The surface to be covered here is greasy in the middle and acidic at the edge. Valine, leucine, methionine, alanine and tyrosine side chains form a shallow nonpolar patch, and aspartates and a glutamate sit around it. A binder has to bury the first group without leaving the second unanswered. The target is the response regulator Rcp1 from Flavobacteriaceae, a member of the family of signaling proteins switched by phosphorylation of an aspartate. Everything below, structures and outcomes alike, is a computed prediction; no assay stands behind any of it.

Target sequence: MNPINIFLADDDEDDRELFMDALSELPIETSVKQFENGVDLMAELYSGNPKPDTIFLDLRMPLMDGFECLTDIRSIPELSEIQIIIYSTSFNQNEVDQLKEAGANLYIKKPNSYNQLKTVLYKSLKPFQNTTSKTSDDLNFTVIV

Starting binder, a minibinder of 71 residues: QERYEFPEGVDWDSMAEIYAILQAFLAQAKENPNLEEDLEEFRRRGQQSKSPHNKRMVEKMIKIVREYRAQ

In silico complex, binder last:
């Protein structure tokens, strides 16, 4: 069983630490690379290095925001299979609809509690444990806890 | 001192090479007194691309660097 390769793009150091802590407590083997902004994320995606299975992508980031990154990634055929999960502090239905149309696979509102964070991460990654890289049929596009 | 020096032989149809230039601009943006001149040269060289997408990305990258400098 190969680890799930994850890119996490989020400019908030505390949110990145919580993500890593919660992930480490799950019964899922993962490899995570972290990015503080959209430019560094995109540079890595273009670099020829191995691509991730999934990207957790914050909407509000400096330099390039999450929507800009999503749009660029989906314009690149070589990156078309990457699962892109929007991971945001806020919920706005118009924004969510735009993100779905732009090709995001899942929208997660960042949970308010650590236990909820572990639950959401487990559910979002479960499809990789049982199937090839496909969106889970068990989850709606939008996950709010 | 200060001027960004573009690598020789940049493939302007390669987004990998263009993003590397963007990262280099960001690394020096706060300290480059000739930044605007270098960004205009970036725009001019980016016009060599055969890709309309790459040309649009260069314009977006120029804006990114300017905003970063202003912070």
């Amino acid at each position: 069983m190969n680890p799930i390769n994850i890119f996490l793009a989020d400019d908030d150091e505390d949110d990145r630490e919580l993500f890593m802590d919660a992930l480490s407590e799950l019964p899922i083997e993962t490899s995570v690379k972290q990015f503080e902004n959209g430019v560094d994320l995109m540079a890595e995606l273009y670099s020829g290095n191995p691509k991730p299975d999934t990207i957790f992508l914050d909407l509000r980031m400096p330099l390039m925001d999450g929507f800009e990154c999503l749009t660029d990634i989906r314009s690149i055929p070589e990156l078309s299979e990457i699962q892109i999960i929007i991971y945001s502090t806020s919920f706005n239905q118009n924004e969510v609809d735009q993100l779905k149309e732009a090709g995001a696979n899942l929208y997660i509102k960042k949970p308010n509690s650590y236990n909820q964070l572990k639950t959401v991460l487990y559910k979002s990654l479960k499809p990789f444990q049982n199937t090839t890289s496909k969106t889970s049929d068990d989850l709606n596009f939008t996950v709010i806890v | 001192q200060e001027r960004y020096e573009f690598p020789e032989g940049v493939d302007w149809d390669s987004m990998a090479e263009i993003y590397a230039i963007l990262q280099a601009f960001l690394a020096q943006a706060k300290e480059n007194p000739n930044l605007e001149e270098d960004l205009e040269e970036f725009r001019r060289r980016g016009q060599q691309s055969k890709s309309p997408h790459n040309k649009r990305m260069v314009e977006k990258m120029i804006k990114i660097v300017r905003e970063y400098r202003a912070q």

Two binder helices meet the target. On helix 1, Met15, Ala16 and Tyr19 pack against target Tyr46, and Tyr19 also reaches target Met42, Ala43 and Met64. Further along, Leu22 and Leu26 cover target Val39, Leu26 also touches target Leu63, and Gln23 hydrogen-bonds to target Asp40 while resting on Ala43. On helix 3, Lys60 forms salt bridges with target Glu68 and Asp72, Ile64 packs on target Leu63 and Met64, and Tyr68 packs on Leu63. This is the first running best.

The first mutant is Y19L + Q23V, two edits on helix 1. Tyr19 covers target Met42, Ala43, Tyr46 and Met64; Gln23 pairs with Asp40 and lies on Ala43. Together the edits are predicted to weaken binding greatly, and the running best stays. The model no longer places the binder reliably, so there are no new contacts to read. The pair removes an aromatic ring and a polar group at once, and either loss could matter.

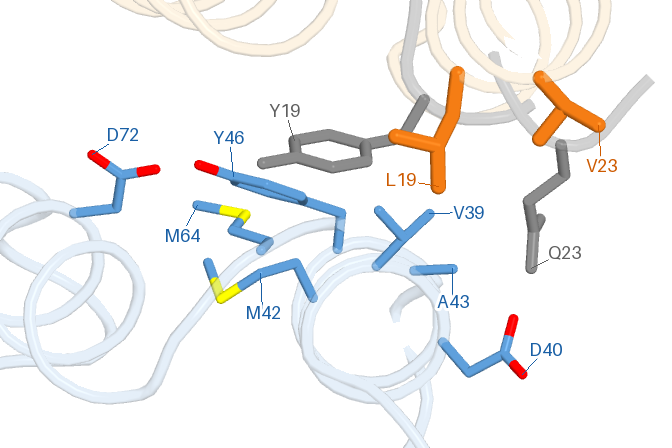
Y19L and Q23V near target Val39, Asp40, Met42, Ala43, Tyr46, Met64 and Asp72, with old side chains gray, new ones orange and the target blue. Each close-up shows one of several predicted models, with close polar atoms joined by dashes; only those that persist from model to model count as bonds in the text.

A16D changes a small helix 1 residue that packs on target Tyr46. The predicted effect is negative, and the edit is dropped. Asp16 still touches Tyr46 and adds Ser47, so contact is not what is lost. More likely, a negative charge is poorly suited to a spot beside an aromatic ring.

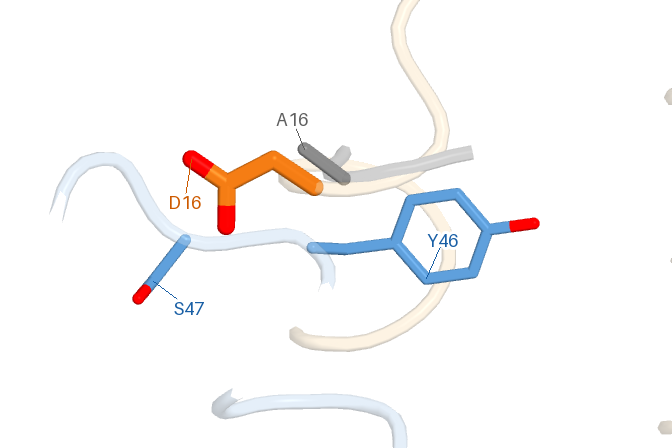
A16D beside target Tyr46 and Ser47.

Q23W + I64K touches both helices. Gln23 holds Asp40 and Ala43, while Ile64 packs on target Leu63 and Met64. This mutant is computed to be much less favorable than the running best, which is kept. No dependable pose emerges. A bulky ring replaces a polar side chain, and a charge enters a nonpolar contact; the two effects cannot be separated here.

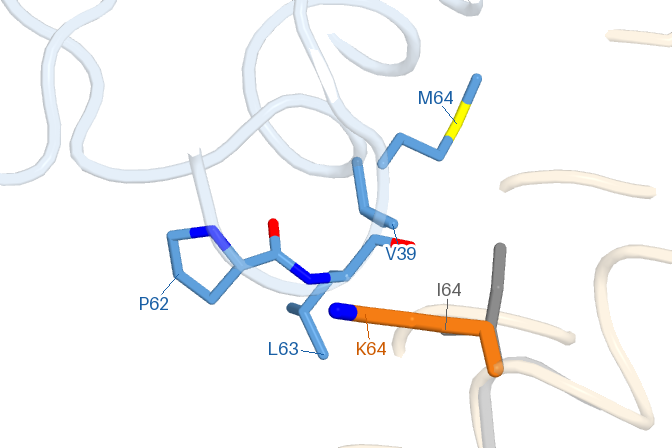
I64K, laid onto the earlier design's pose, near target Val39, Pro62, Leu63 and Met64.

A16S + Q23Y stays on helix 1, altering the contact with target Tyr46 and the one with Asp40 and Ala43. Predicted affinity decreases sharply, and neither edit is carried forward. Again the model cannot settle the complex. Serine is a small change, so the larger tyrosine may be the greater disturbance, but the pair doesn't prove it.

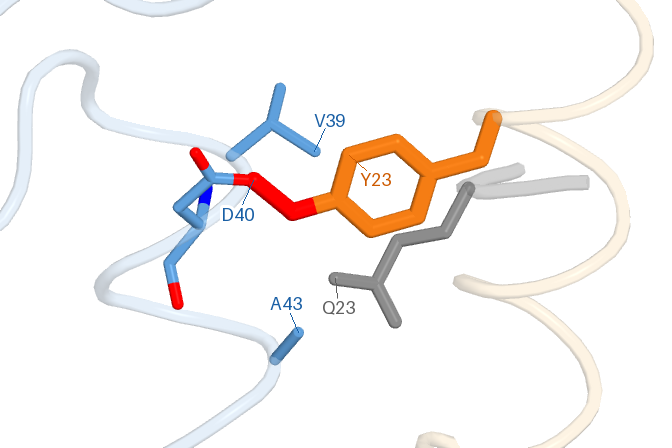
Q23Y near target Val39, Asp40 and Ala43.

I64R tests the helix 3 isoleucine alone, where it packs on target Leu63 and Met64. The edit is predicted to weaken binding, so Ile64 remains. Arg64 gains a salt bridge with target Glu68 and still packs on Met64, but contact with Leu63 goes, as does Gln23's packing on Ala43. The new charge pair apparently doesn't repay the lost nonpolar cover.

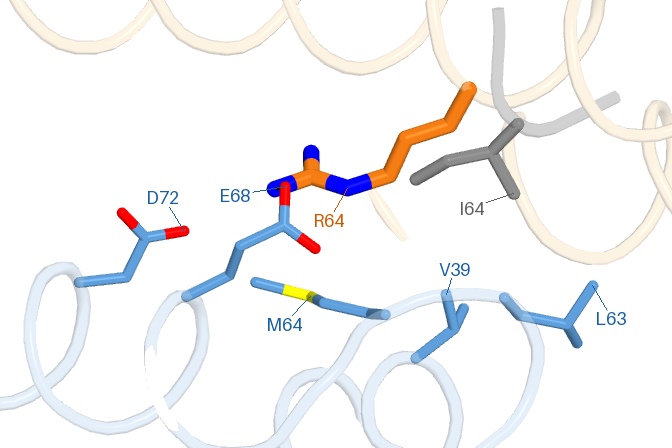
I64R near target Val39, Leu63, Met64, Glu68 and Asp72.

K60Y replaces the lysine that forms salt bridges with target Glu68 and Asp72. It is computed to be unfavorable, and the running best is unchanged. Tyr60 packs on Met64 and Glu68 and hydrogen-bonds to Glu68, yet it carries no positive charge to set against two acids, which is the probable cost.

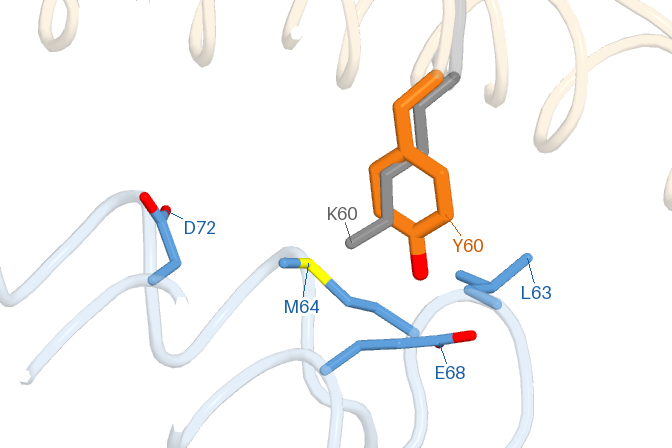
K60Y near target Leu63, Met64, Glu68 and Asp72.

K60R works on the same lysine and its two acidic partners, this time keeping the positive charge. The edit is predicted to strengthen binding and becomes the running best. Arg60 is modelled in a salt bridge with Glu68 only, while the binder's Tyr19 now hydrogen-bonds to Asp72. Arginine's larger charged group may serve this acidic edge better than lysine's.

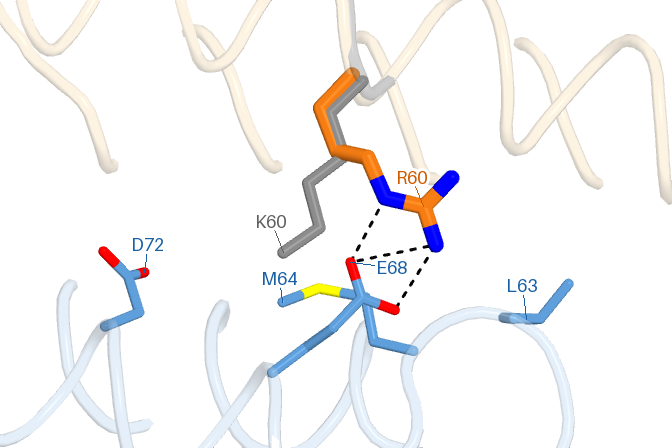
K60R near target Leu63, Met64, Glu68 and Asp72.

Y19N + L26V trims helix 1 twice. Tyr19 covers target Met42, Ala43, Tyr46 and Met64 and bonds to Asp72; Leu26 packs on Val39 and Leu63. The predicted effect is strongly negative, and the mutant is set aside. Its pose is unreliable. Both new side chains are smaller, and asparagine is polar as well, so the patch is probably less well filled.

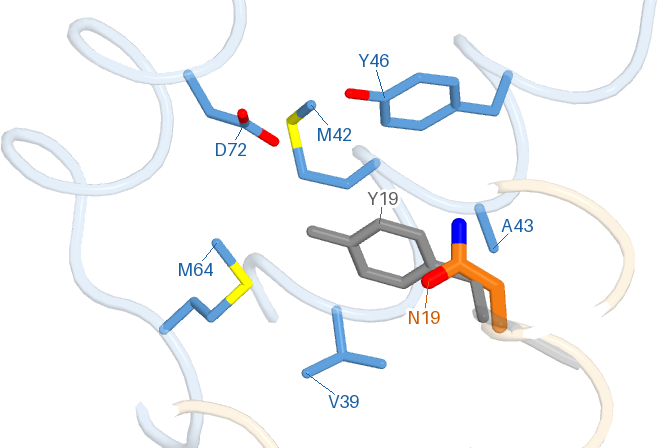
Y19N, laid onto the earlier design's pose, near target Val39, Met42, Ala43, Tyr46, Met64 and Asp72.

Y19V + L22W shrinks one helix 1 residue and enlarges another: Tyr19, with the contacts just described, and Leu22, which packs on target Val39. Predicted affinity falls steeply, and the running best holds. The binder isn't placed with confidence. Valine lacks the ring and tryptophan is far bulkier than leucine, so size may be wrong at both positions, though neither is tested alone.

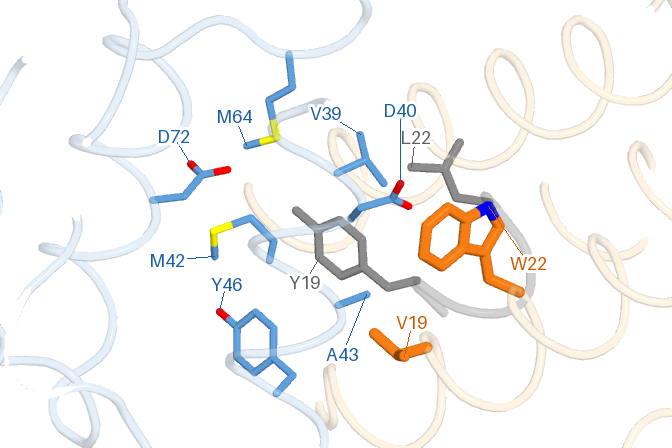
Y19V and L22W near target Val39, Asp40, Met42, Ala43, Tyr46, Met64 and Asp72.

Y19R changes only the tyrosine, which is packed among target Met42, Ala43, Tyr46 and Met64 and bonded to Asp72. It is predicted to weaken binding by a large margin, and Tyr19 is retained. No trustworthy pose is found. Despite the nearby acid, a flexible charged chain seems a poor substitute for an aromatic ring among mostly nonpolar neighbors.

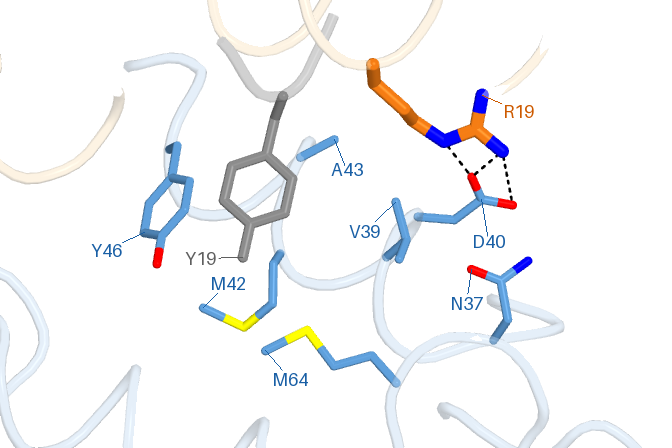
Y19R near target Asn37, Val39, Asp40, Met42, Ala43, Tyr46 and Met64.

Y19G + R60E edits both helices, at the tyrosine on the nonpolar patch and at the arginine paired with target Glu68. The mutant is computed to be highly unfavorable, and nothing from it is kept. The interface can't be modelled with confidence. Glycine has no side chain to cover the patch, and glutamate would face acids with a like charge; both plausibly hurt.

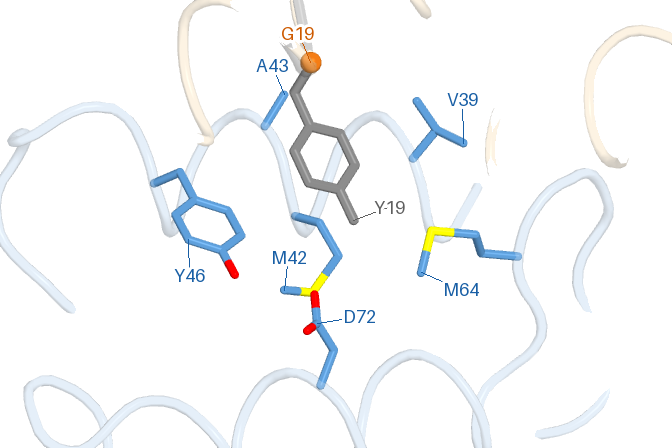
Y19G, laid onto the earlier design's pose, near target Val39, Met42, Ala43, Tyr46, Met64 and Asp72.

M57L is a modest edit on helix 3, where Met57 makes only marginal contact with target Asp72. Even so, predicted affinity decreases greatly, and Met57 stays. Leu57 has the same marginal contact, and Arg60 even gains a salt bridge with Asp72. The contacts do not explain this result.

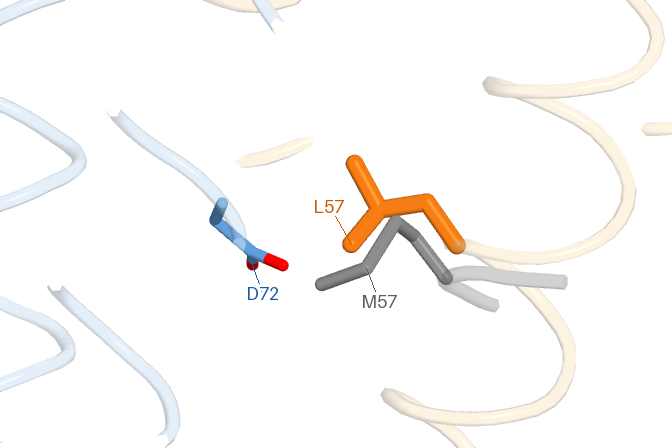
M57L near target Asp72.

M57I + I64H pairs that marginal methionine with the isoleucine on target Leu63 and Met64. The mutant is predicted to bind far more weakly, so the running best stands. Ile57 still grazes Asp72, and Arg60 again picks up Asp72. His64 keeps Leu63 and hydrogen-bonds to Glu68 but loses Met64. Swapping nonpolar cover for polarity may contribute, though the edit at 57 clouds the picture.

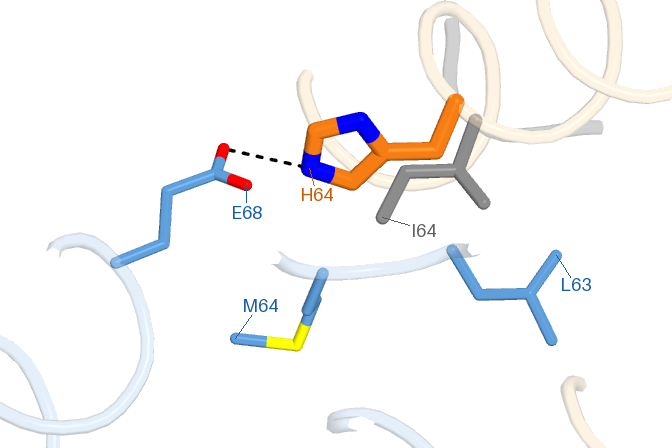
I64H near target Leu63, Met64 and Glu68.

Q28R + G46A lies away from the interface, on helices 1 and 2; neither original residue has a lasting contact with the target. The pair is predicted to strengthen binding and is carried forward. The new residues don't touch the target steadily either. Arg60 now bridges both Glu68 and Asp72, while Tyr19 gives up its bond to Asp72. Alanine generally suits a helix better than glycine, which may help, but the contacts don't show which edit matters.

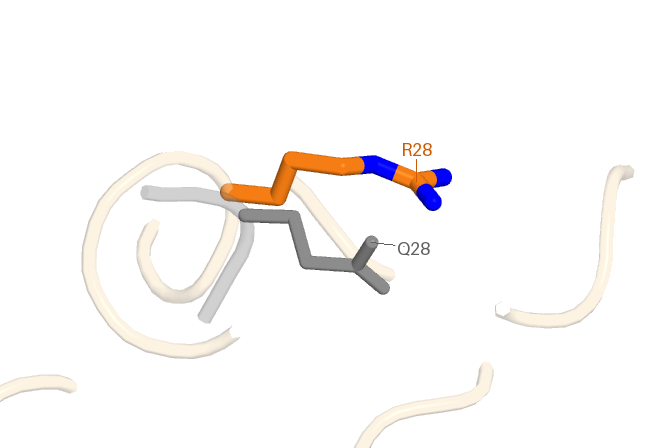
Q28R, with no target residue close enough to be drawn.

A16T + L26F returns to helix 1, to the alanine on target Tyr46 and the leucine on Val39 and Leu63. The predicted effect is negative, and both edits are discarded. The binder sits differently: Thr16 packs on and hydrogen-bonds to target Glu78, and Phe26 packs on Ala43 and Tyr46. The bulkier side chains may not fit the original arrangement.

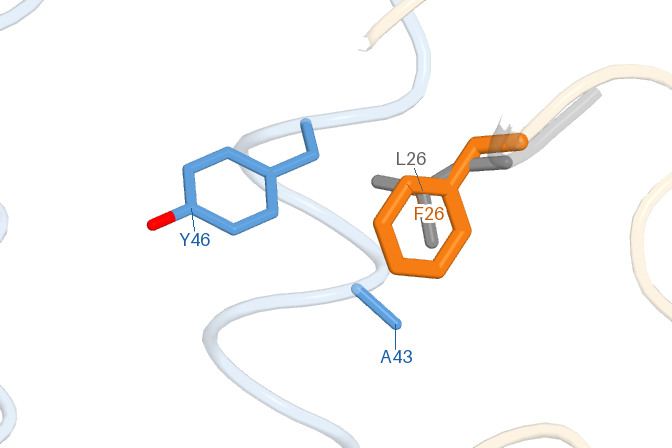
L26F near target Ala43 and Tyr46, with the old binder laid onto the new pose.

Q23E + Y68H changes the glutamine held by target Asp40 and Ala43, and the helix 3 tyrosine on Leu63. Together they are computed to be much worse for binding, and the running best remains. The pose is not dependable. Glu23 would bring a negative charge toward Asp40, a likely clash of like charges, but the histidine's share is unknown.

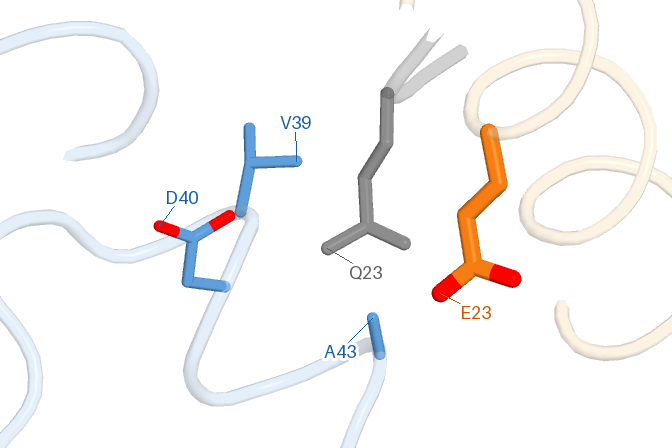
Q23E near target Val39, Asp40 and Ala43.

R60I takes away the arginine that forms salt bridges with target Glu68 and Asp72. Predicted affinity drops heavily, and Arg60 is kept. The model finds no convincing placement. Isoleucine can't answer either acid, which is the simplest reading.

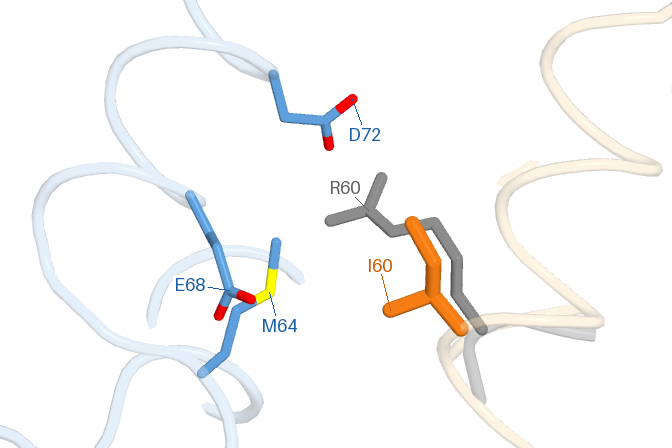
R60I near target Met64, Glu68 and Asp72.

E2G + E67D alters a loop residue near the start of the chain and a helix 3 residue, neither in steady contact with the target. The pair is predicted to improve binding and becomes the running best. Gly2 and Asp67 also lack steady contacts, so the interface offers no direct reason for the gain.

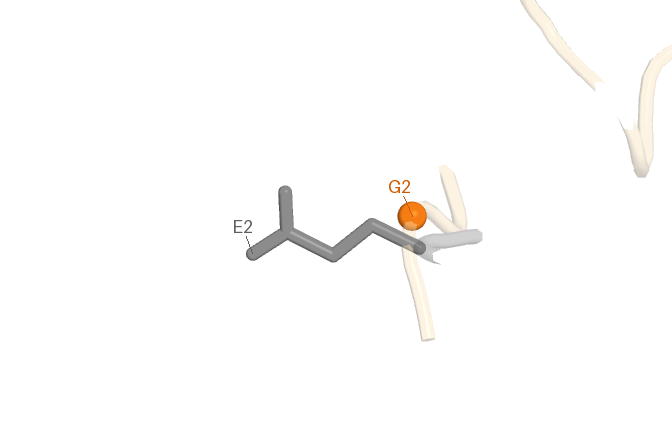
E2G, with no target residue close enough to be drawn.

Y19L now appears alone. In the current pose Tyr19 packs on target Val39, Met42, Ala43 and Tyr46. The edit is predicted to weaken binding, and Tyr19 stays. Leu19 keeps Met42, Ala43 and Tyr46 but loses Val39, and Gln23 no longer packs on Ala43. Leucine is nonpolar but lacks the broad aromatic ring, which probably leaves the patch less covered.

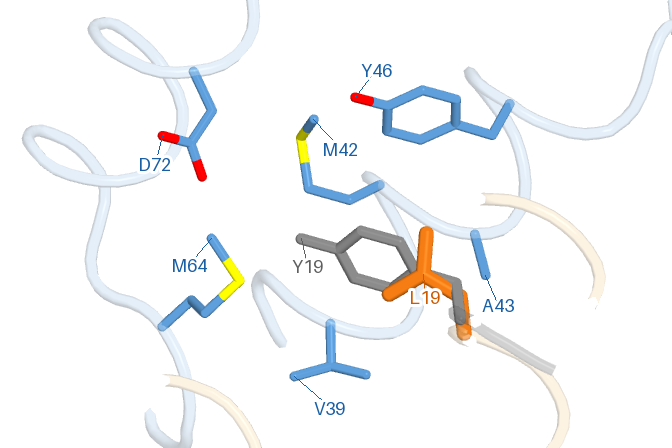
Y19L near target Val39, Met42, Ala43, Tyr46, Met64 and Asp72.

The overall best is therefore the design carrying K60R, Q28R, G46A, E2G and E67D. It is predicted to bind far better than the start, with a confidently modelled interface.

Final binder: QGRYEFPEGVDWDSMAEIYAILQAFLARAKENPNLEEDLEEFRRRAQQSKSPHNKRMVERMIKIVRDYRAQ

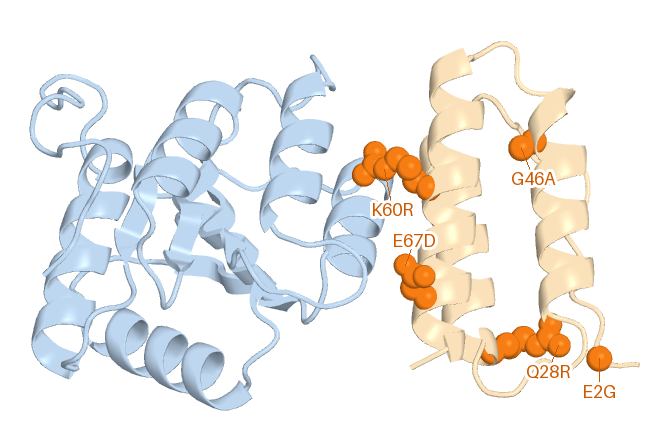
The whole final complex, target pale blue and binder pale orange, with the side chains that differ from the start as orange spheres.

What this target wants, as far as the predictions go, is a nonpolar helix face with one positive charge at its edge. Position 19 favors tyrosine over target Val39, Met42, Ala43 and Tyr46: leucine alone is worse and arginine alone far worse, while asparagine, valine and glycine fail only in company. Position 64 favors isoleucine against Leu63 and Met64; arginine alone is worse, and lysine and histidine do badly in pairs. Position 60 needs a positive charge facing Glu68 and Asp72, with arginine preferred to lysine and tyrosine or isoleucine unfavorable. Position 16 favors small alanine beside Tyr46, and aspartate is best avoided there.

Other lessons are less certain. Gln23, beside Asp40 and Ala43, is worth keeping, but its replacements were never tried alone. The same holds for Leu22 and Leu26 on Val39, and for Tyr68 on Leu63. Met57 should be left alone, for reasons the contacts don't reveal. Finally, edits away from the interface can still raise predicted affinity, so the rest of the binder deserves attention once the contact residues are settled.